A binder for this site has to satisfy two kinds of chemistry at once. The target, subunit S of a restriction endonuclease from Lactobacillales, offers an exposed strand edge with backbone groups available for hydrogen bonding and, beside it, a largely hydrophobic helical surface dotted with charges.

The target sequence is: MDLPTLTISAGHGWLDQKERFSGNIAGKEQKNYTLLTRGELSYNHGNSKLAKYGAVFQLNDFEEALVPKVYHSFKMVNGNSGLFIEYLFSTKLPDKELRKLISSGARMDGLLNITYNDFVTINLTIPRNKEEQIAIGSFFQELDQLITLQQRELELMRL

The starting design, a minibinder of 65 residues, is: MFELTPSEDVLSIFIEAKLNLLLEDEDDDDGSGDDSAPKHQFIFLEMFKAFLKFFEKFEKKKKKK

A model of the two together, with the target as the first chain:
Amino acid sequence: MDLPTLTISAGHGWLDQKERFSGNIAGKEQKNYTLLTRGELSYNHGNSKLAKYGAVFQLNDFEEALVPKVYHSFKMVNGNSGLFIEYLFSTKLPDKELRKLISSGARMDGLLNITYNDFVTINLTIPRNKEEQIAIGSFFQELDQLITLQQRELELMRL
Amino acid sequence: MFELTPSEDVLSIFIEAKLNLLLEDEDDDDGSGDDSAPKHQFIFLEMFKAFLKFFEKFEKKKKKK
Repeated sequence: MDLPTLTISAGHGWLDQKERFSGNIAGKEQKNYTLLTRGELSYNHGNSKLAKYGAVFQLNDFEEALVPKVYHSFKMVNGNSGLFIEYLFSTKLPDKELRKLISSGARMDGLLNITYNDFVTINLTIPRNKEEQIAIGSFFQELDQLITLQQRELELMRL
Repeated sequence: MFELTPSEDVLSIFIEAKLNLLLEDEDDDDGSGDDSAPKHQFIFLEMFKAFLKFFEKFEKKKKKK
């Protein structure tokens, strides 16, 4: 079974690099990658115009994938919704917390100098009820799908 | 481990934040000749429809109890 290699784009989410690695690939090729499983998340701390403080996405389309080891990969525990967390970061509300991590002399040479240990200390505002986390995440997922369909219809009318 | 702070107002905070991001995107378009206004109108309309559906579901739940 070949594993896909994925990266995070702030504007497009998960991008398939179209490279595949078999389960018997030597460890040196996997040296730059880590395994992510469905439901887990990655934080790409690359600075971009769309995501000044990086972007977070949950893996959903594959059971397993290889992602850059430099990302801060994590999972939610205690029944907290990873889908909600993805959309929380899409609001940019956590950016004020992320900015605090940089101001202590961090350098901005293309990648934000945010360590895993610092990243997982930020404060996130969440619904007290786990069902509300799921409902909000599902709502924004449906909204994104509607926006995508609307954009596709506009593109078809141009043809 | 993330520090998780509970809030009762997360949905309204999220909606406001997402709308503000869309409005900032319009502000960055300094009129370089692209006709982006119809695209933003369709996006706002679909977001508004989805918000109304979602809001009605929550209001029905609150009125029952």

All structures and binding effects described here are computed estimates, and none has been tested by experiment.

The binder pairs a short N-terminal strand with the target's Ile122 to Ile126 and lays two helices on the neighboring surface. Each variant carries one swap and is compared with the incumbent, the best design so far.

The first swap is Phe14→Met, in the binder's first helix, where the ring lies among the target's Phe84, Leu88, Thr91, Leu93, Ile136 and Phe140. It renders the binder more potent in the prediction, and the variant becomes the incumbent. Methionine keeps these partners except Leu93 and adds Tyr87, while the binder's Ile15 now reaches the target's Phe139. A flexible hydrophobic chain probably fits this pocket more comfortably than a rigid ring.

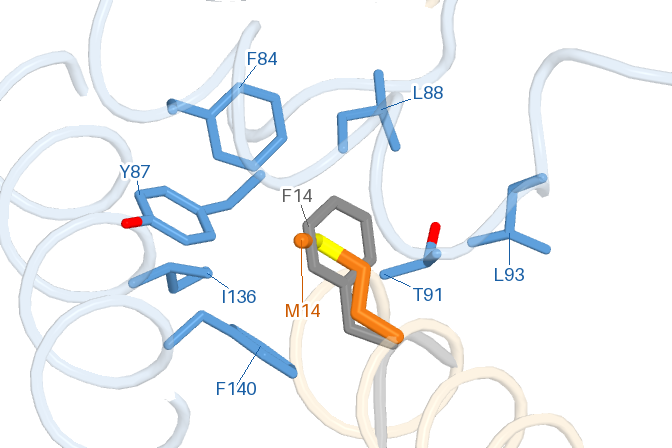
Phe14→Met, with the old side chain gray, the new one orange, and target residues including Phe84, Tyr87, Leu88 and Phe140 blue. Each close-up shows one of several predicted models, with close polar atoms joined by dashes; some don't hold up in repeat predictions, and the text doesn't count them.

Next door, Ile15→Phe replaces that residue touching the target's Phe139. In this variant the modeled bond with the target is stronger, and the swap is carried forward. The ring meets the target's Phe140 and Leu143, plausibly covering more hydrophobic surface. The pose also shifts: the binder's Met1 pairs with the target strand, and its Phe2 leaves the target's Phe74, Phe119 and Val120 for Ile126. The gain may therefore be more than local.

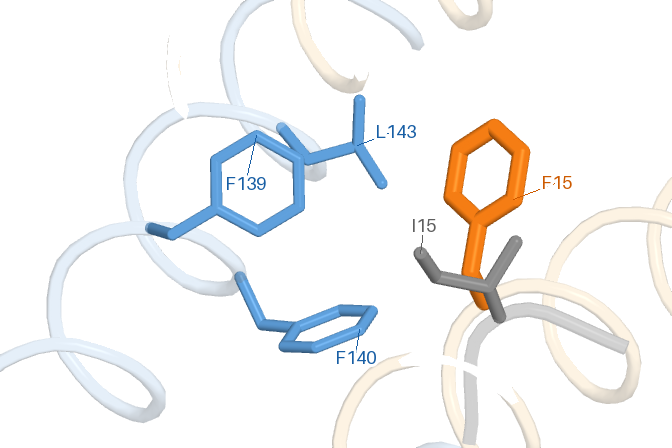
Ile15→Phe beside the target's Phe139, Phe140 and Leu143.

In the second helix, Phe54→Tyr adds a hydroxyl to a ring resting on the target's Ala135, Ile136 and Phe139. The binder ends up with worse predicted binding. Tyrosine keeps Phe139 and hydrogen-bonds to the backbone of Ala135, but loses Ile136. The new bond apparently fails to repay the lost packing and the cost of drawing a hydroxyl out of water.

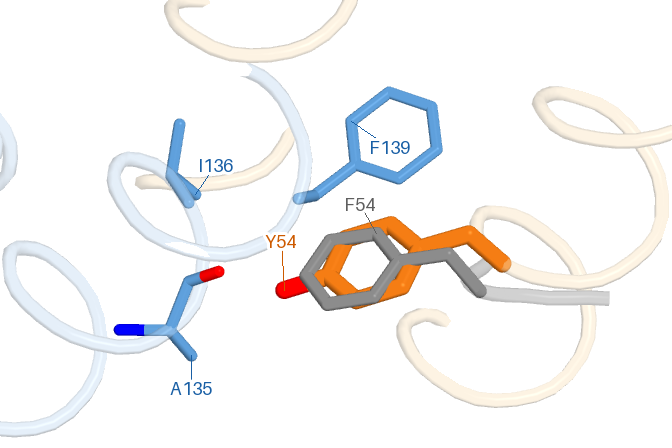
Phe54→Tyr with the target's Ala135, Ile136 and Phe139.

Ala17→Asp puts a charge where the first helix touches the target's Leu93. The computed verdict is detrimental. Aspartate trades Leu93 for the target's Thr91 and Lys92, hydrogen-bonding to the latter's backbone, and the binder's Glu24 forms a salt bridge with that lysine. These additions likely cannot offset a partly buried carboxylate and the lost hydrophobic contact.

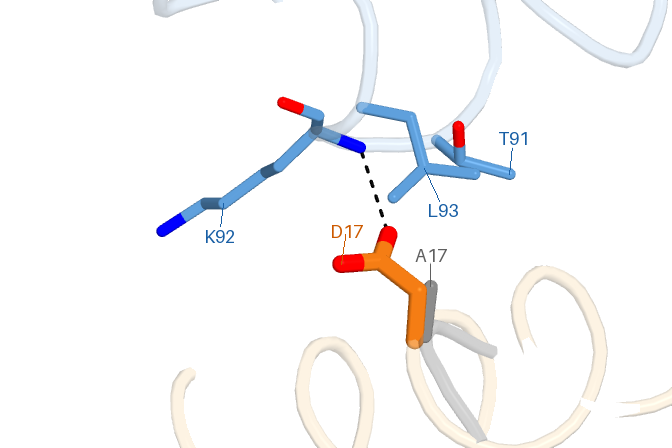
Ala17→Asp near the target's Thr91, Lys92 and Leu93.

On the binder's strand, Leu4→Glu replaces a residue that touches the target's Ile126 and Arg128 and hydrogen-bonds to Arg128 through its backbone. This makes for an essentially unchanged binder in the model, so the incumbent stays. Glutamate retains only the packing against Arg128, and the binder's Thr5 loses a backbone bond to that residue. A long acidic chain beside arginine may compensate for these losses.

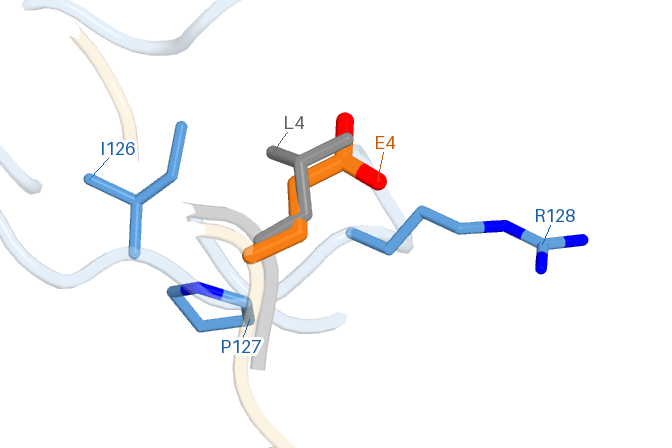
Leu4→Glu alongside the target's Ile126, Pro127 and Arg128.

Leu4→Asp sets a shorter acid in place of the same leucine, against the target's Ile126 and Arg128. The swap renders the binder less potent by prediction. Aspartate forms a salt bridge with Arg128, but the binder's Thr5 loses backbone bonds to both target residues, and its Val10 loses Ile126. Aspartate suits strands less well than glutamate, and the greater damage to pairing probably outweighs the ion pair.

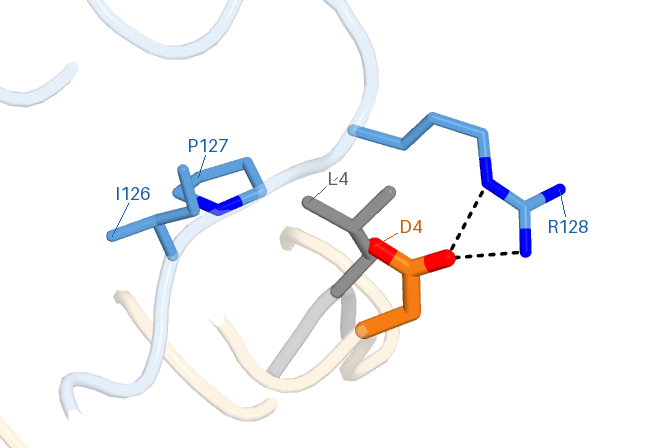
Leu4→Asp alongside the target's Ile126, Pro127 and Arg128.

Glu3→Asp shortens a binder residue whose backbone pairs with the target's Leu124 and Ile126. The predicted bond with the target is about as strong as the incumbent's, and the swap is not kept. Both pairings survive, suggesting that this position works mainly through its main chain.

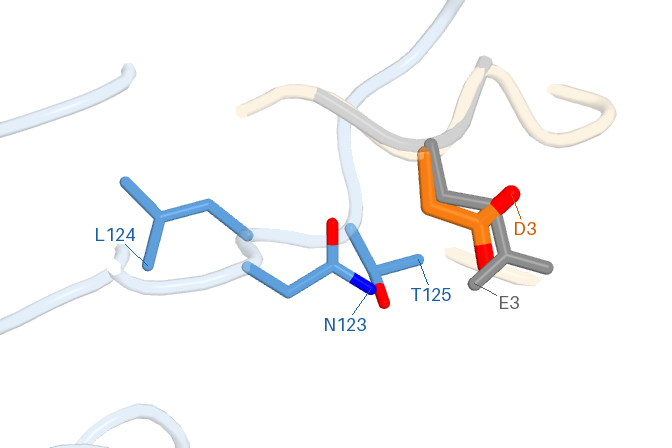
Glu3→Asp opposite the target's Asn123, Leu124 and Thr125.

Met14→Lys alters the binder side chain enclosed by the target's Phe84, Leu88, Thr91, Ile136 and Phe140. Here the binder is expected to bind far worse. The model finds no reliable placement for it, so new contacts cannot be assigned. Lysine resembles methionine in length and flexibility, which points to its charge as the problem in a pocket this hydrophobic.

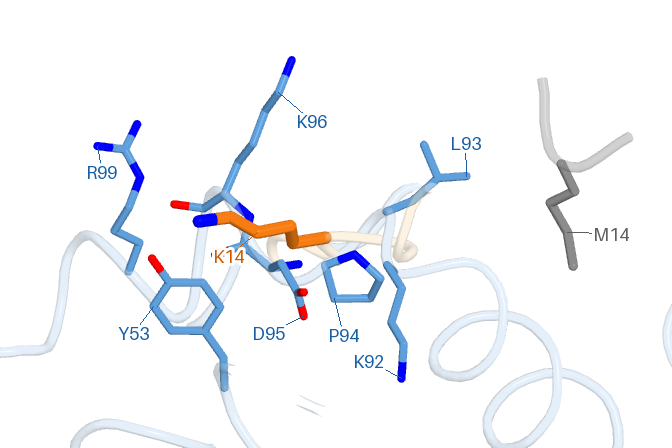
Met14→Lys, with the variant superimposed on the earlier design's pose and target residues including Lys92, Leu93, Asp95 and Lys96 drawn.

Phe55→Tyr changes a second-helix residue that has no consistent contact with the target. The computed effect is beneficial, and this variant becomes the incumbent. Tyrosine makes no lasting contact either. At the N-terminus, however, the binder's Met1 lets go of the strand, and its Phe2 returns to the target's Phe74, Phe119 and Val120. An indirect effect on the binder's fold is possible, but the contacts do not reveal how.

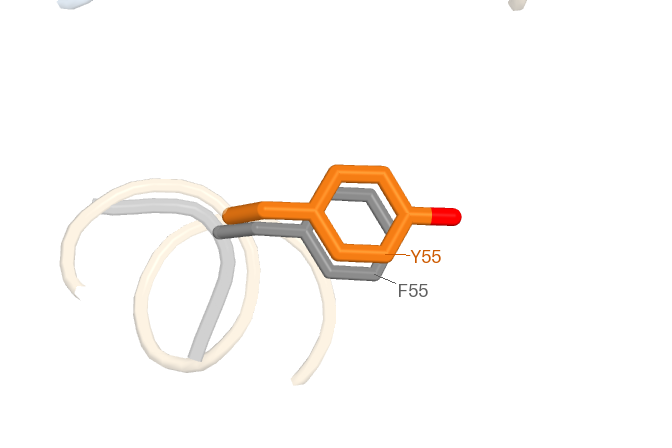
Phe55→Tyr, with no target residue near enough to draw.

Ser7→Ala removes a hydroxyl from the loop before the binder's first helix, where the serine backbone bonds to the target's Ile126. The predicted result is a far worse binder. Alanine touches the target's Glu132 instead, and the strand pairing slips, pulling the binder's Phe2 from its pocket. Since the lost Ile126 bond needs no side chain, serine may serve to shape the loop or cap the helix.

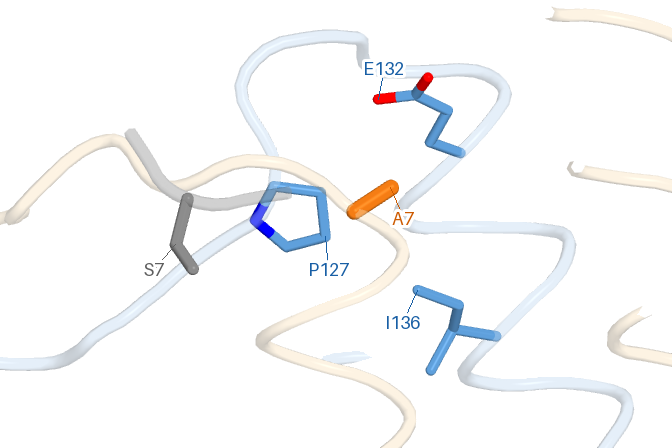
Ser7→Ala near the target's Pro127, Glu132 and Ile136, with the old binder superimposed on the new pose.

Ser36→Glu adds a charge early in the second helix, at a position without stable target contact. It renders the binder less potent in the model. Glutamate also finds no partner, while the binder's Met1 takes up strand pairing and Phe2 leaves its pocket. Nothing local explains the loss, and a similar slip accompanied the gain from Ile15→Phe.

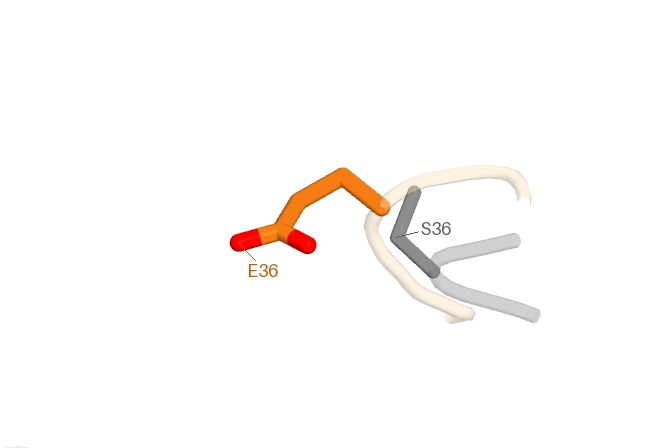
Ser36→Glu, with no target residue close enough to show.

Phe51→Ser replaces a second-helix ring that leans on the target's Phe139. In this variant the computed bond with the target is far weaker. Serine only grazes Phe139, and although the binder's Phe15 now reaches that ring, its Lys18 and Ile43 lose the target's Ser90 and Gln151, respectively. A small polar residue probably leaves a gap that loosens both helices.

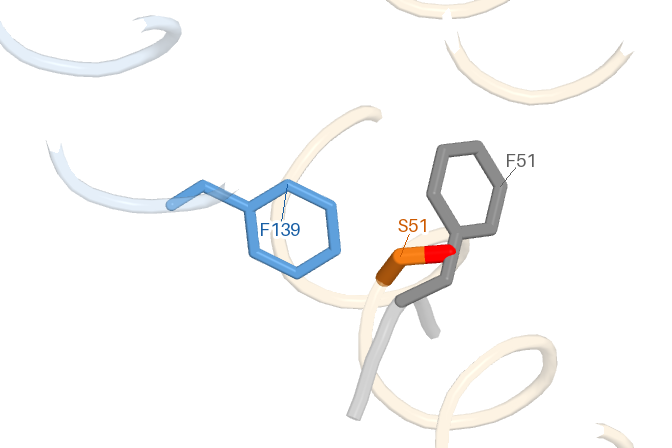
Phe51→Ser facing the target's Phe139.

Phe54→Gly strips away the binder side chain that covers the target's Ala135, Ile136 and Phe139. The binder ends up far worse in predicted binding. Glycine holds no contact, and new ones from the binder's Val10 and Phe58 do not rescue it. Lost packing and glycine's low helix propensity likely both contribute. Together with the tyrosine result, this suggests a need for nonpolar bulk.

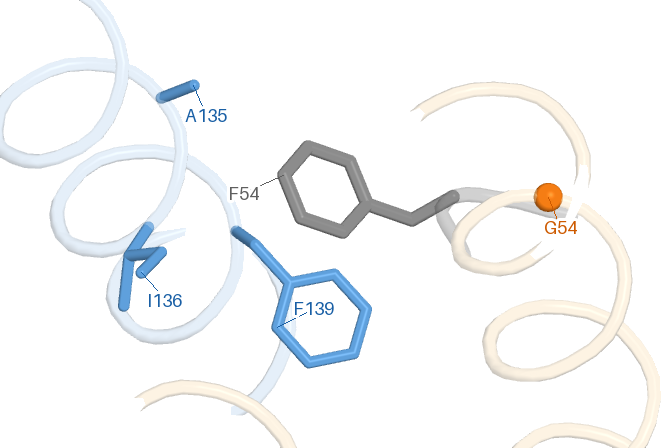
Phe54→Gly with the target's Ala135, Ile136 and Phe139.

Met47→Val shortens a second-helix residue lying on the target's Leu143 and Ile147. The model judges the swap inconsequential, and the incumbent remains. Valine reaches both partners, though the binder's Leu11 and Phe54 each give up a contact. This patch seems content with either size of hydrophobic side chain.

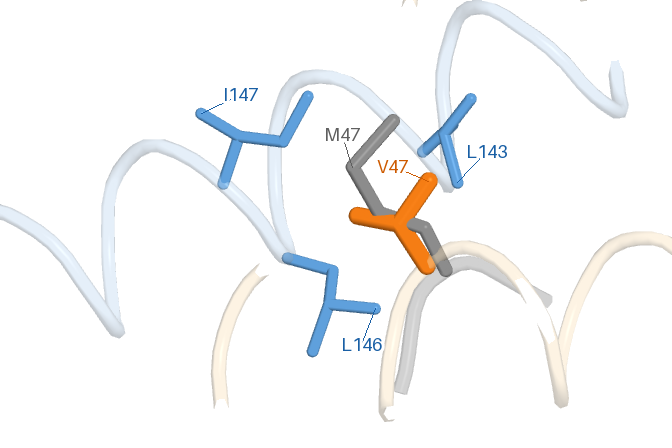
Met47→Val against the target's Leu143, Leu146 and Ile147.

Ala17→His enlarges the binder residue that touches the target's Leu93. It makes for a binder of about the same predicted strength and is not adopted. Histidine keeps Leu93, which the binder's Met14 now touches too, while its Lys18 loses a hydrogen bond to the target's Ser90. Evidently there is room here, so aspartate's penalty more likely came from charge than from size.

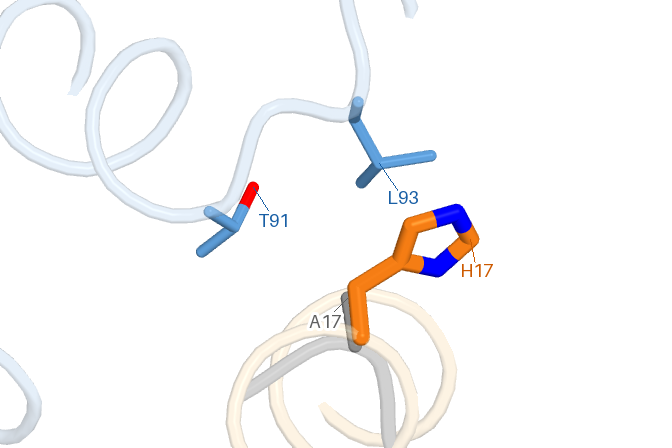
Ala17→His near the target's Thr91 and Leu93.

Late in the second helix, Lys62→Leu replaces a side chain resting against the target's Glu132. The swap renders the binder far less potent by prediction. Leucine scarcely reaches the glutamate, and the binder's Phe2 again leaves its pocket. Lysine made no defined salt bridge, but its positive charge may still complement this acidic spot.

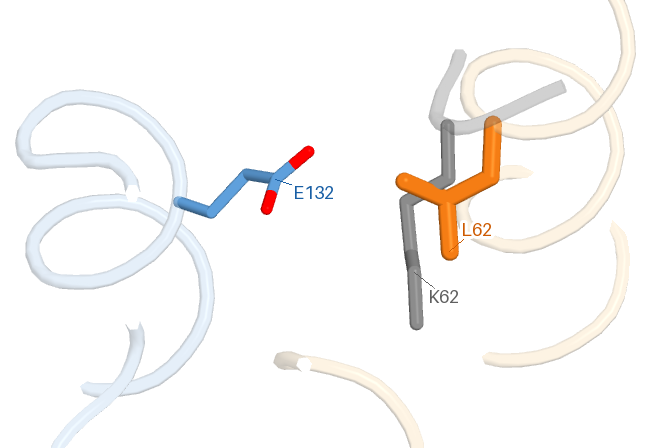
Lys62→Leu beside the target's Glu132.

Thr5→Val exchanges a hydroxyl for a methyl on the binder's strand, where threonine hydrogen-bonds to the target's Asn123 and pairs with Leu124 and Ile126. The modeled bond with the target is weaker than the incumbent's. Valine lies on the target's Thr125 and pairs with Ile126 and Arg128, a shift of register that also displaces the binder's Phe2. Because the two side chains are so alike in shape, the hydroxyl probably helps hold the alignment.

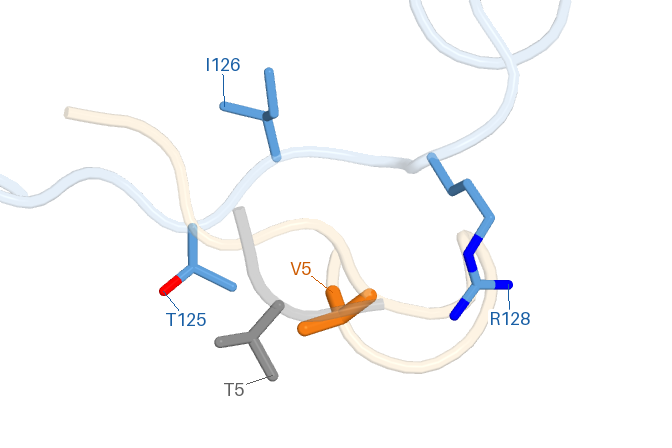
Thr5→Val with the target's Thr125, Ile126 and Arg128, the old binder superimposed on the new pose.

Phe58→Ile replaces a second-helix ring spanning the target's Glu132 and Ile136. With this swap the binder is predicted to bind worse. Isoleucine retains only Glu132, and the binder's Lys62 loses its contact with that residue. The branched chain is hydrophobic but seemingly too short to bridge both partners.

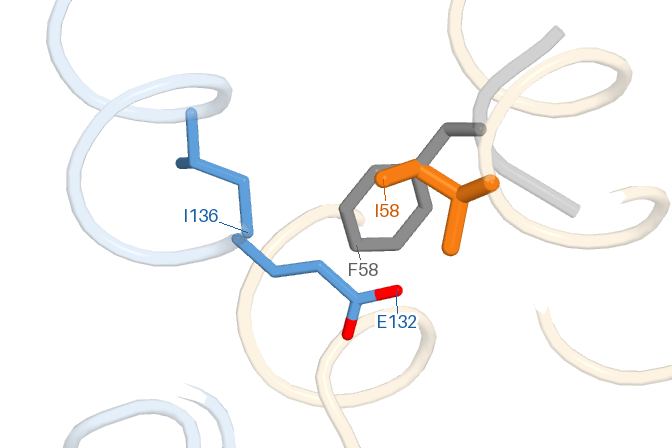
Phe58→Ile against the target's Glu132 and Ile136.

The best design overall is thus Phe14→Met + Ile15→Phe + Phe55→Tyr. It is predicted to bind far better than the starting design, with a confidently modeled interface.

Its sequence is: MFELTPSEDVLSIMFEAKLNLLLEDEDDDDGSGDDSAPKHQFIFLEMFKAFLKFYEKFEKKKKKK

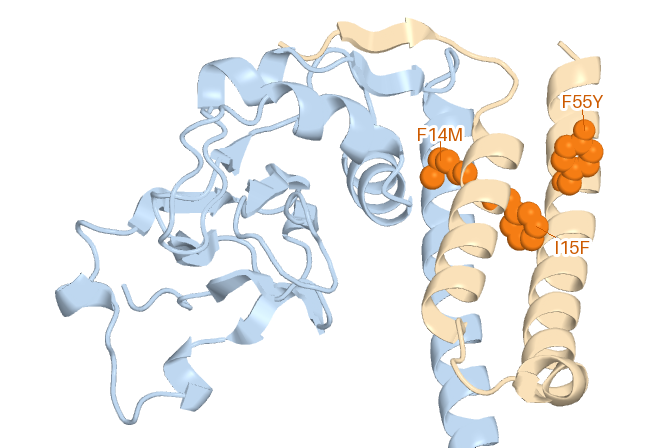
The whole final complex, with the target pale blue, the binder pale orange, and side chains that differ from the start as orange spheres.

For this target, the predictions favor a paired strand backed by two hydrophobic helical faces. The binder's residues 2 to 7 follow the target's strand, with Phe2 seated among the target's Phe74, Met76 and Phe119. Binder positions 5 and 7 do best with their hydroxyl side chains, threonine and serine, while position 3 accepts either acid.

In the first helix, the models prefer flexible, uncharged methionine at 14, in the pocket around the target's Phe84, Leu88 and Phe140, and phenylalanine at 15, against the target's Leu143. In the second, they favor phenylalanines at 51, 54 and 58 over the target's Ala135, Ile136 and Phe139, methionine or valine at 47, and lysine at 62 near the target's Glu132. Away from the interface, Tyr55 and Ser36 are preferred for reasons that remain unclear.

The computed results argue against lysine at binder position 14, aspartate at 4 or 17, a hydroxyl on the ring at 54, and smaller side chains at 51, 54 or 58. They also warn against accepting a new hydrogen bond or salt bridge at the price of hydrophobic packing or strand pairing.